How does a protein grip a surface where oily side chains lie among charged ones? The site considered here is mostly loop, with leucines, isoleucines and phenylalanines close to several lysines. A binder has to cover nonpolar surface without stranding the charges and backbone groups that would otherwise bond with water.

The target is a DUF192 domain-containing protein from an unclassified Mycoplasma, possibly just one domain of it: MYLIYKNNKLKIYEYKTFFKKLFGLMNKKNISYGIRINNCNSIHTFFMKENIDICITDKTNNIIYLKENLSKNKVILPIKKGKYVYEFPINTISKYNLKLNDKIKVTE

The binder is a nanobody, with binding loops CDR1, CDR2 and CDR3, and it starts as: QVQLQESGGGLVMTGGSLRLSCAVSGRTSSVNAMAWFRQAPGKEREFVSGMLVIDGFTYSADSVKDRFTISRDKTKNTVYLQMNSLKPEDTAVYYCAAVARSPDGSPMTESFYDYWGQGTQVTVSS

A model of the two together, with the target as the first chain:
Amino acid sequence: MYLIYKNNKLKIYEYKTFFKKLFGLMNKKNISYGIRINNCNSIHTFFMKENIDICITDKTNNIIYLKENLSKNKVILPIKKGKYVYEFPINTISKYNLKLNDKIKVTE
Amino acid sequence: QVQLQESGGGLVMTGGSLRLSCAVSGRTSSVNAMAWFRQAPGKEREFVSGMLVIDGFTYSADSVKDRFTISRDKTKNTVYLQMNSLKPEDTAVYYCAAVARSPDGSPMTESFYDYWGQGTQVTVSS
Repeated sequence: MYLIYKNNKLKIYEYKTFFKKLFGLMNKKNISYGIRINNCNSIHTFFMKENIDICITDKTNNIIYLKENLSKNKVILPIKKGKYVYEFPINTISKYNLKLNDKIKVTE
Repeated sequence: QVQLQESGGGLVMTGGSLRLSCAVSGRTSSVNAMAWFRQAPGKEREFVSGMLVIDGFTYSADSVKDRFTISRDKTKNTVYLQMNSLKPEDTAVYYCAAVARSPDGSPMTESFYDYWGQGTQVTVSS
């Protein structure tokens, strides 16, 4: 699936397994894609190699949490109603104009 | 509300081992993270080891990560700190801490945690 805004698009890979929920973008550098972790409402950055942007949505993709430039050794504890955790390269929130209470614009 | 009670402190020789316990009571199902901190005489309280409840992930200060292990027994609502290869520098009052809200932030800092035990003394003799 792709995140879309004006002439920009970002490839998003989807992870459904519990094991992959734990390893997101961890131990990776120079990422030019995003991921979505399903059935997830929390995240930690203890193994991260570079800062990332985080978007958490409910089950209908309404944005309920945004964090830009999240550094390593941080946590986001479980967010009420959270169902999808999107991990993005830094500056994705600003480039794609992601805002609280908007529906995230993703295509299959 | 969450209540925390530490136990298991005492006097131990250099190179020895000790296991601290933290009994958790009250609204235990709401606890999202737990940690151990310590305070040596004349020093500020410092982070030792912590755990995220949702997945059991643990993290420790560099000075202890090869010697100390945090663990949890869900059936007893108890968190442990196993301390091995103890040094005189480990002498401190050890505190159990917990958070029951959904904050984001730095879990290695005191301000991340809302609930604290009374502390238990650990003394490492040479």

Residues are numbered sequentially along each chain, with no antibody numbering scheme. All structures and effects on binding are computed, not measured, and may be mistaken. The starting design has no dependable modelled position on the target, and each variant is built on the best design so far, the current lead.

What happens with phenylalanine in place of Asp104, in the binder's CDR3? The predicted effect is positive, and this variant becomes the current lead. The nanobody now settles on the target, with Phe104 against the target's Lys67, Leu70, Lys74 and Ile76. An aspartate might seem the natural partner for lysines, but their charges sit at the ends of long hydrocarbon stems. Those stems, together with the leucine and isoleucine, probably make a good bed for a ring.

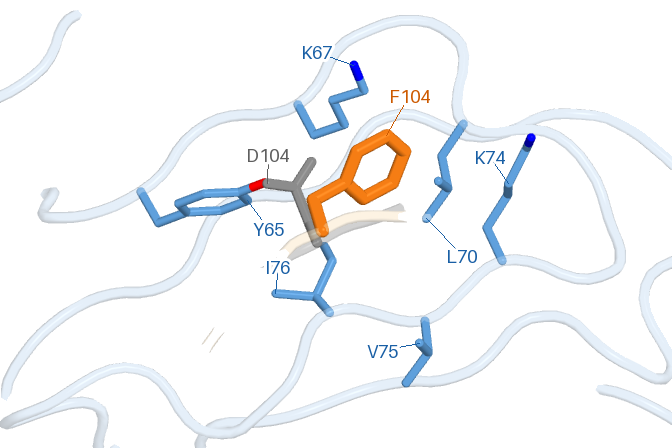
Phenylalanine in place of Asp104, near the target's Lys67, Leu70, Lys74 and Ile76, with the old side chain gray, the new one orange and target residues blue. Only one of the repeated predictions is pictured each time, with dashes for its possible hydrogen bonds; the description keeps to bonds found in a majority of the models.

What about phenylalanine in place of Asn32 in CDR1, with isoleucine in place of Val99 and serine in place of Phe104 in CDR3? The predicted effect is strongly negative, so the current lead stays. The model can no longer place the binder reliably. In the lead, Asn32 rests on the target's Leu77 and Val99 grazes it. Serine is too small to cover the patch that Phe104 occupies, a plausible cause, though any of the substitutions could contribute.

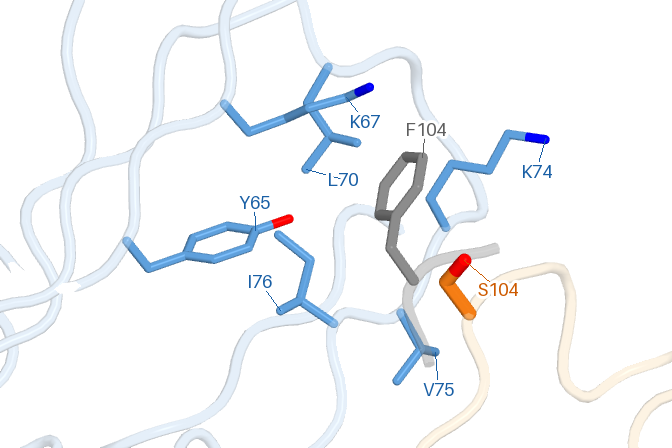
Serine in place of Phe104, with the target's Lys67, Leu70, Lys74 and Ile76.

How does the binder fare with valine in place of Asn32 and nothing else? Here the predicted effect is sharply negative, and the substitution is dropped. Asn32's contact with the target's Leu77 gives way to a complex with no clear arrangement. A nonpolar neighbour evidently does not guarantee that a nonpolar replacement will suit. Asparagine may help shape CDR1, but the contacts do not reveal the cause.

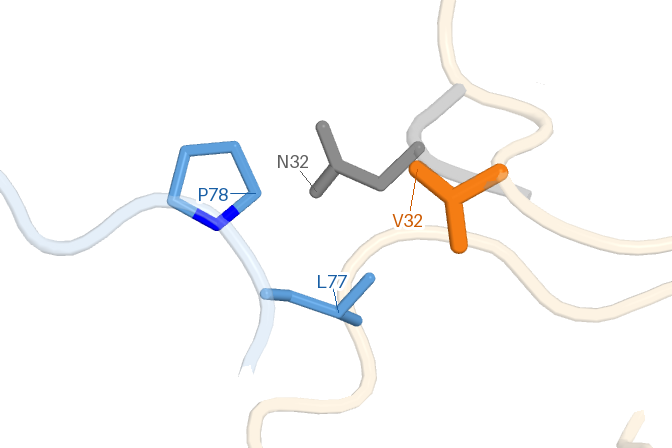
Valine in place of Asn32, beside the target's Leu77 and Pro78.

What comes of phenylalanine in place of Leu52 in CDR2 and glycine in place of Pro103 in CDR3? Together they have a large positive predicted effect, and both pass into the current lead. Phe52 keeps leucine's contacts with the target's His44 and Val75 and also reaches Phe46. Where Pro103 lay against the target's Leu77, Gly103 forms a backbone-to-backbone hydrogen bond with it. Proline is rigid and has no amide hydrogen, so its removal may free the loop to pair with the target's main chain.

Elsewhere, the binder's Val99 settles onto Leu77, while its Ile54 leaves Pro78 and its Phe104 leaves Ile76. Both substitutions make chemical sense, but their shares of the gain cannot be separated.

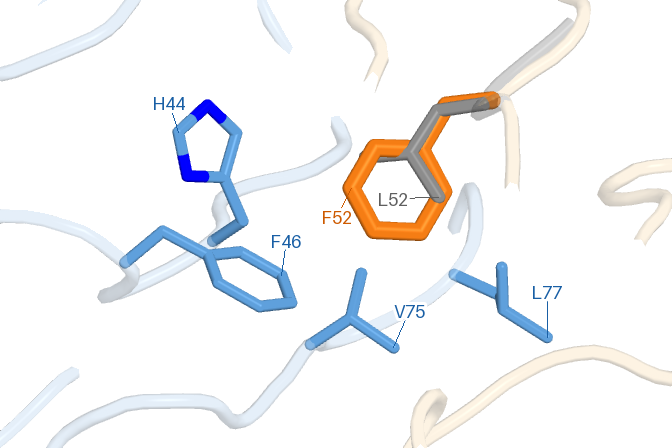
Phenylalanine in place of Leu52, with the target's His44, Phe46 and Val75.

Does glutamate in place of Ser106, in CDR3, make a difference? Its predicted effect is positive, and it joins the current lead. Serine's hydrogen bond to the target's Lys74 is exchanged for packing against that same lysine. The longer side chain offers more surface, and its negative charge probably suits this lysine-rich area, although no salt bridge appears in this model.

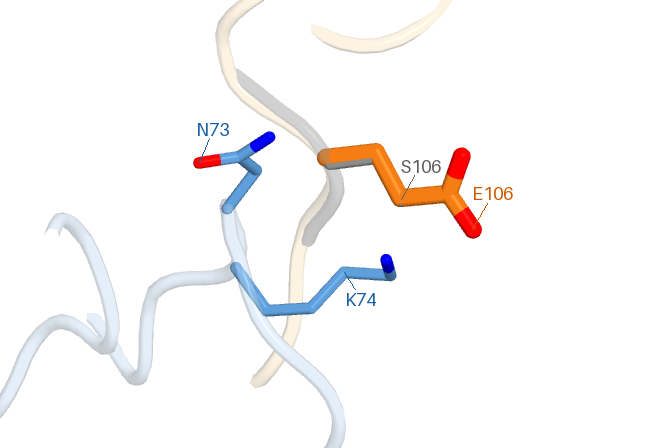
Glutamate in place of Ser106, near the target's Asn73 and Lys74.

What if the binder has aspartate in place of Asn32 and glycine in place of Phe52? The pair has a strongly negative predicted effect and is not kept. Asn32 touches the target's Leu77 and Pro78 in the lead, whereas Asp32 touches only Pro78. Gly52, lacking a side chain, gives up His44, Phe46 and Val75 altogether. The gap left by the ring seems the likelier culprit, but the new charge may also cost something.

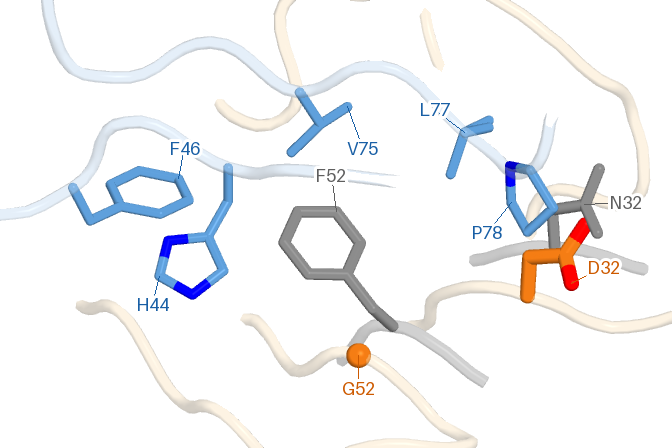
Aspartate in place of Asn32 and glycine in place of Phe52, with the target's His44, Phe46, Val75, Leu77 and Pro78.

And glutamate in place of Ser102, in CDR3? The predicted effect is about neutral, leaving the current lead as it is. Serine only brushes the target's Leu77, Pro78 and Ile79, while glutamate lies against Ile79 and Lys80 and hydrogen bonds to the backbone of Lys80. Added contacts need not bring added strength, perhaps because a carboxylate must shed water to make them.

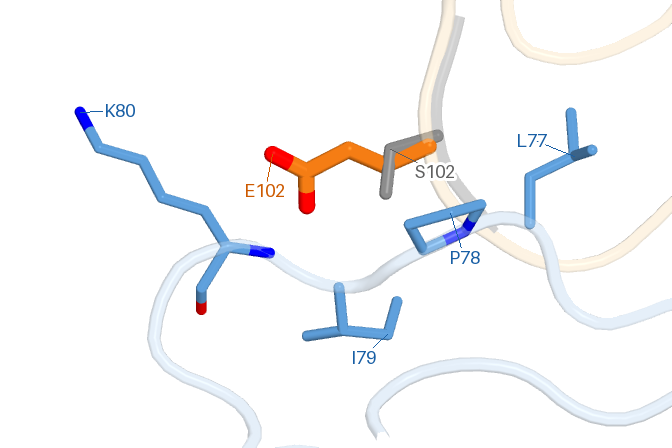
Glutamate in place of Ser102, alongside the target's Leu77, Pro78, Ile79 and Lys80.

How does glutamate in place of Ser102 do alongside valine in place of Met34 in CDR1 and glutamate in place of Ser111 in CDR3? Predicted binding is essentially unchanged, and none of these is adopted. Glu102 again meets the target's Ile79 and the backbone of Lys80. Positions 34 and 111 make no lasting contact with the target before or after, which may be why they tolerate the change.

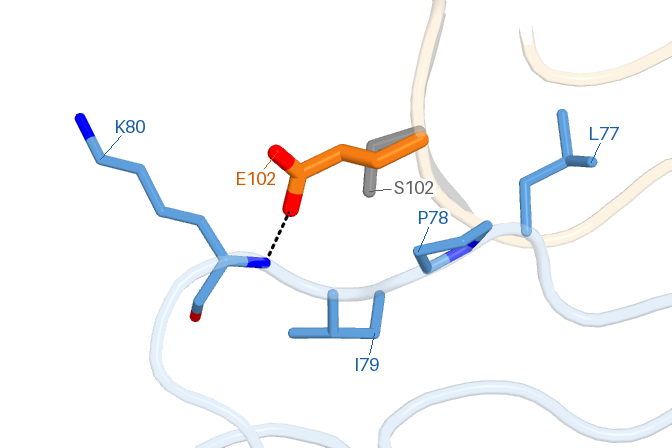
Glutamate in place of Ser102, with the target's Ile79 and Lys80.

What follows from glutamate in place of Ser102 with arginine in place of Thr109, also in CDR3? The predicted effect is negligible, so the current lead stands. Glu102 rests only on the target's Ile79, and Arg109, like the threonine, has no persistent partner on the target. The binder's Glu106 now forms a salt bridge with the target's Lys74, without any evident net benefit.

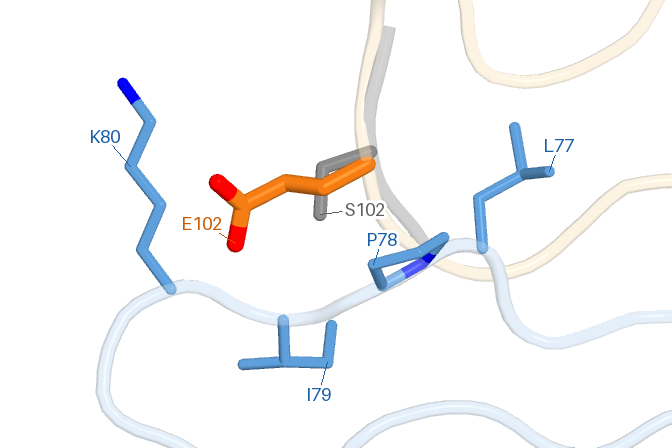
Glutamate in place of Ser102, near the target's Pro78, Ile79 and Lys80.

What is the result of glycine in place of Ala33 in CDR1, tryptophan in place of Phe57 in CDR2 and histidine in place of Phe104? A large negative effect is predicted, and the variant is set aside. No reliable complex emerges. In the lead, Ala33 skims the target's Leu77, Phe57 sits against His44, Phe46 and Phe47, and Phe104 covers Lys67, Leu70 and Lys74. Tryptophan may be too bulky, histidine too polar or glycine too flexible, and this variant cannot tell them apart.

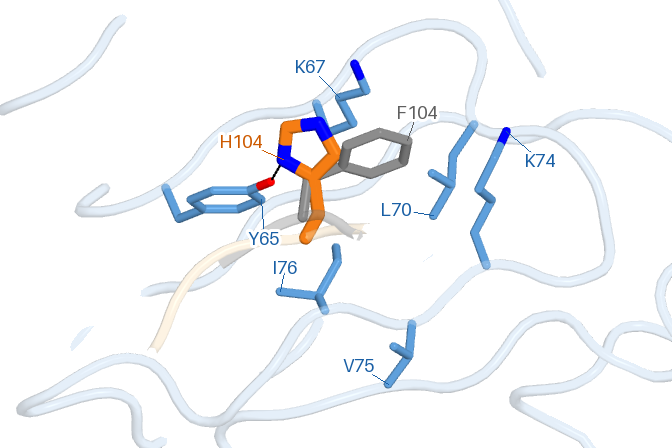
Histidine in place of Phe104, with the target's Lys67, Leu70 and Lys74.

What about just glutamate in place of Ser102 and glutamate in place of Ser111? The predicted effect is close to nil, and the current lead is retained. Glu102 packs against the target's Ile79 and bonds to the backbone of Lys80, while Glu111 finds no steady contact. Extra negative charge alone does not appear to help, even though the site is rich in lysine.

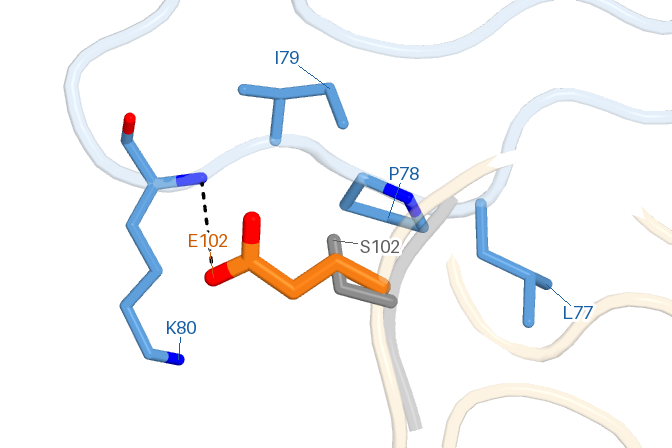
Glutamate in place of Ser102, next to the target's Ile79 and Lys80.

Where do leucine in place of Phe52, serine in place of Gly103 and tyrosine in place of Glu106 take the design? Their combined predicted effect is heavily negative, and they are discarded. Leu52 holds the target's His44 and Val75 but misses Phe46. Ser103 keeps the backbone bond to Leu77, and Tyr106 touches Asn73 as well as Lys74, though without glutamate's charge. The binder's Pro107 also loses Lys74, and its Phe112 loses Val75. These losses suggest a looser fit that cannot be pinned on one substitution.

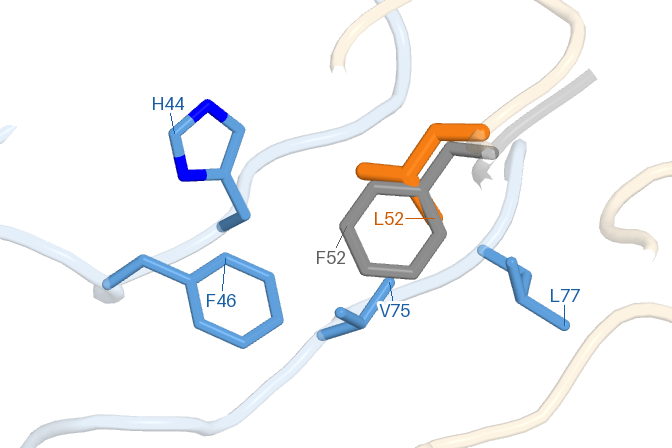
Leucine in place of Phe52, with the target's His44, Phe46 and Val75.

How about isoleucine in place of Phe57 and, in CDR3, valine in place of Gly105? The predicted effect is negative by a wide margin, so neither is kept. Ile57 touches the target's Leu22 instead of His44, Phe46 and Phe47. Val105 preserves glycine's backbone hydrogen bond with Val75 and adds contact with Leu77. However, the binder's Asn32, Met108 and Phe112 lose Pro78, Phe46 and Val75, respectively. A branched chain may be a poor substitute for a flat ring among aromatic neighbours, and the valine may push the surfaces apart.

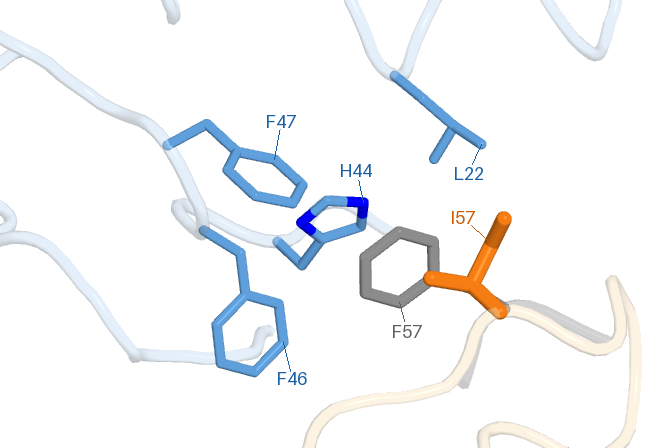
Isoleucine in place of Phe57, with the target's Leu22, His44, Phe46 and Phe47.

What do glutamate in place of Ser102, arginine in place of Thr109 and methionine in place of Phe112, all in CDR3, do together? The predicted effect is positive, and all are carried into the current lead. Glu102 lies along the target's Pro78, Ile79 and Lys80 and bonds to the backbone of Lys80, while Arg109 still makes no steady contact. Met112 keeps phenylalanine's contact with Val75 but not with Leu77, which the binder's Arg101 now touches and its Asn32 leaves.

Since Glu102 and Arg109 are neutral as a pair, methionine appears to make the difference, at least in their company. Its flexible chain may let the loop settle better, though its own contacts do not explain the gain.

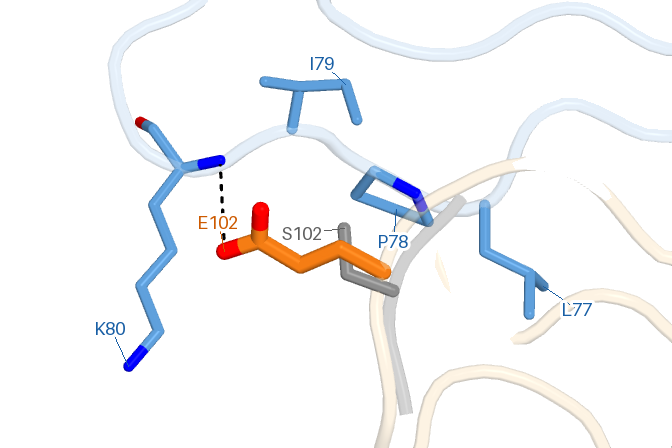
Glutamate in place of Ser102, drawn with the target's Pro78, Ile79 and Lys80.

What happens with alanine in place of Ile54 in CDR2, serine in place of Gly103 and glutamate in place of Phe104? The prediction is a large negative effect, and the current lead is unchanged. Ala54 loses isoleucine's contacts with the target's Ser42 and Pro78, while Ser103 retains the backbone bond to Leu77. Glu104 forms a salt bridge with Lys67 but gives up Leu70, Lys74, Ile76 and a backbone hydrogen bond to Tyr65. The binder's Arg101 also leaves Leu77, and its Glu102 leaves Pro78. The new charge pair apparently cannot repay the combined loss of packing.

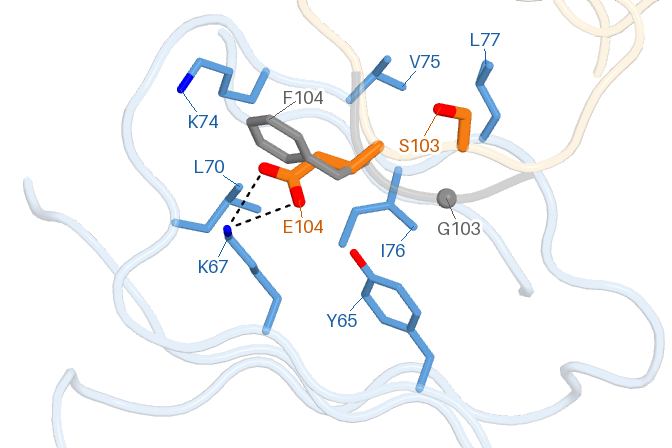
Glutamate in place of Phe104 and serine in place of Gly103, with the target's Tyr65, Lys67, Leu70, Lys74, Ile76 and Leu77.

And what of tyrosine in place of each of Phe57, Gly103 and Phe104? This variant's predicted effect is strongly negative, and it is not taken up. The binder no longer has a well-defined position, so the packing of both phenylalanines and Gly103's bond to the target's Leu77 cannot be traced. A large ring at 103 could crowd the paired backbones, and the added hydroxyls at 57 and 104 may fit poorly, but none is tested alone.

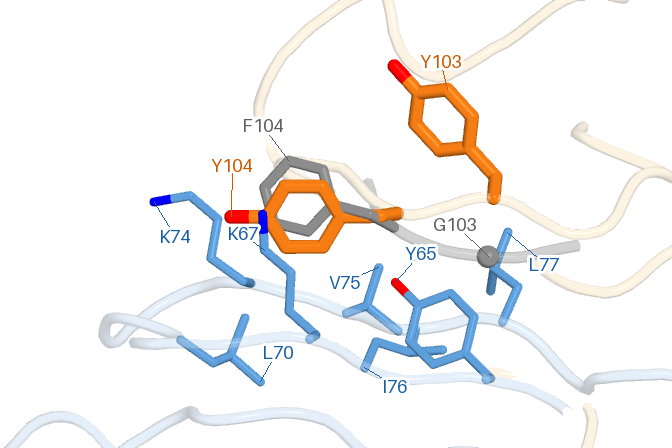
Tyrosine in place of Phe104 and of Gly103, with the target's Lys67, Leu70, Lys74, Ile76 and Leu77.

The best design overall is the variant that introduces Met112. It carries Phe52, Glu102, Gly103, Phe104, Glu106, Arg109 and Met112, has a confidently modelled interface, and is predicted to bind far better than the starting design.

Its sequence is: QVQLQESGGGLVMTGGSLRLSCAVSGRTSSVNAMAWFRQAPGKEREFVSGMFVIDGFTYSADSVKDRFTISRDKTKNTVYLQMNSLKPEDTAVYYCAAVAREGFGEPMRESMYDYWGQGTQVTVSS

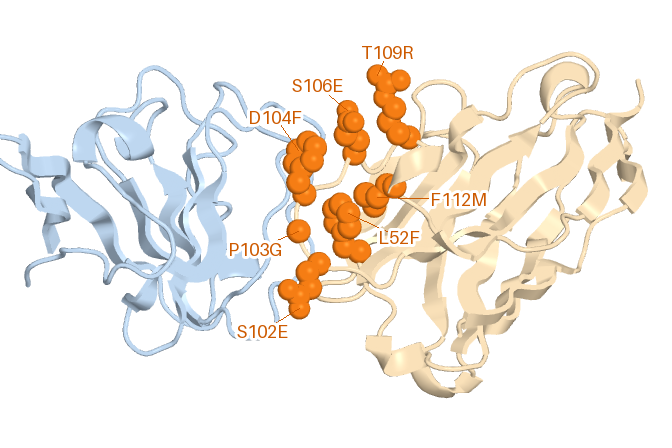
The whole final complex, with the target pale blue, the binder pale orange and the side chains that differ from the start as orange spheres.

So what does this target want from a binder? The predictions favor a CDR3 that pairs with the target's backbone, through Gly103 at Leu77 and Gly105 at Val75. Between these glycines, they favor phenylalanine at 104, spread over the target's Lys67, Leu70, Lys74 and Ile76. They also favor nonpolar cover for the target's His44, Phe46 and Phe47, supplied by the binder's Phe52 and Phe57, with Tyr59, Pro107 and Met108 helping at Phe46. Around this core, the preferred binder has glutamate at 106 beside the target's Lys74, methionine at 112 against Val75, and Asn32 and Ile54 at Pro78.

The predictions discourage valine at 32 and, less certainly because the changes come in groups, replacing the phenylalanines at 52, 57 and 104 or enlarging the glycines at 103 and 105. Added charges at 102, 109 and 111 show no clear benefit of their own. Overall, the models favor close nonpolar packing and backbone hydrogen bonds, with charge added where it does not displace them.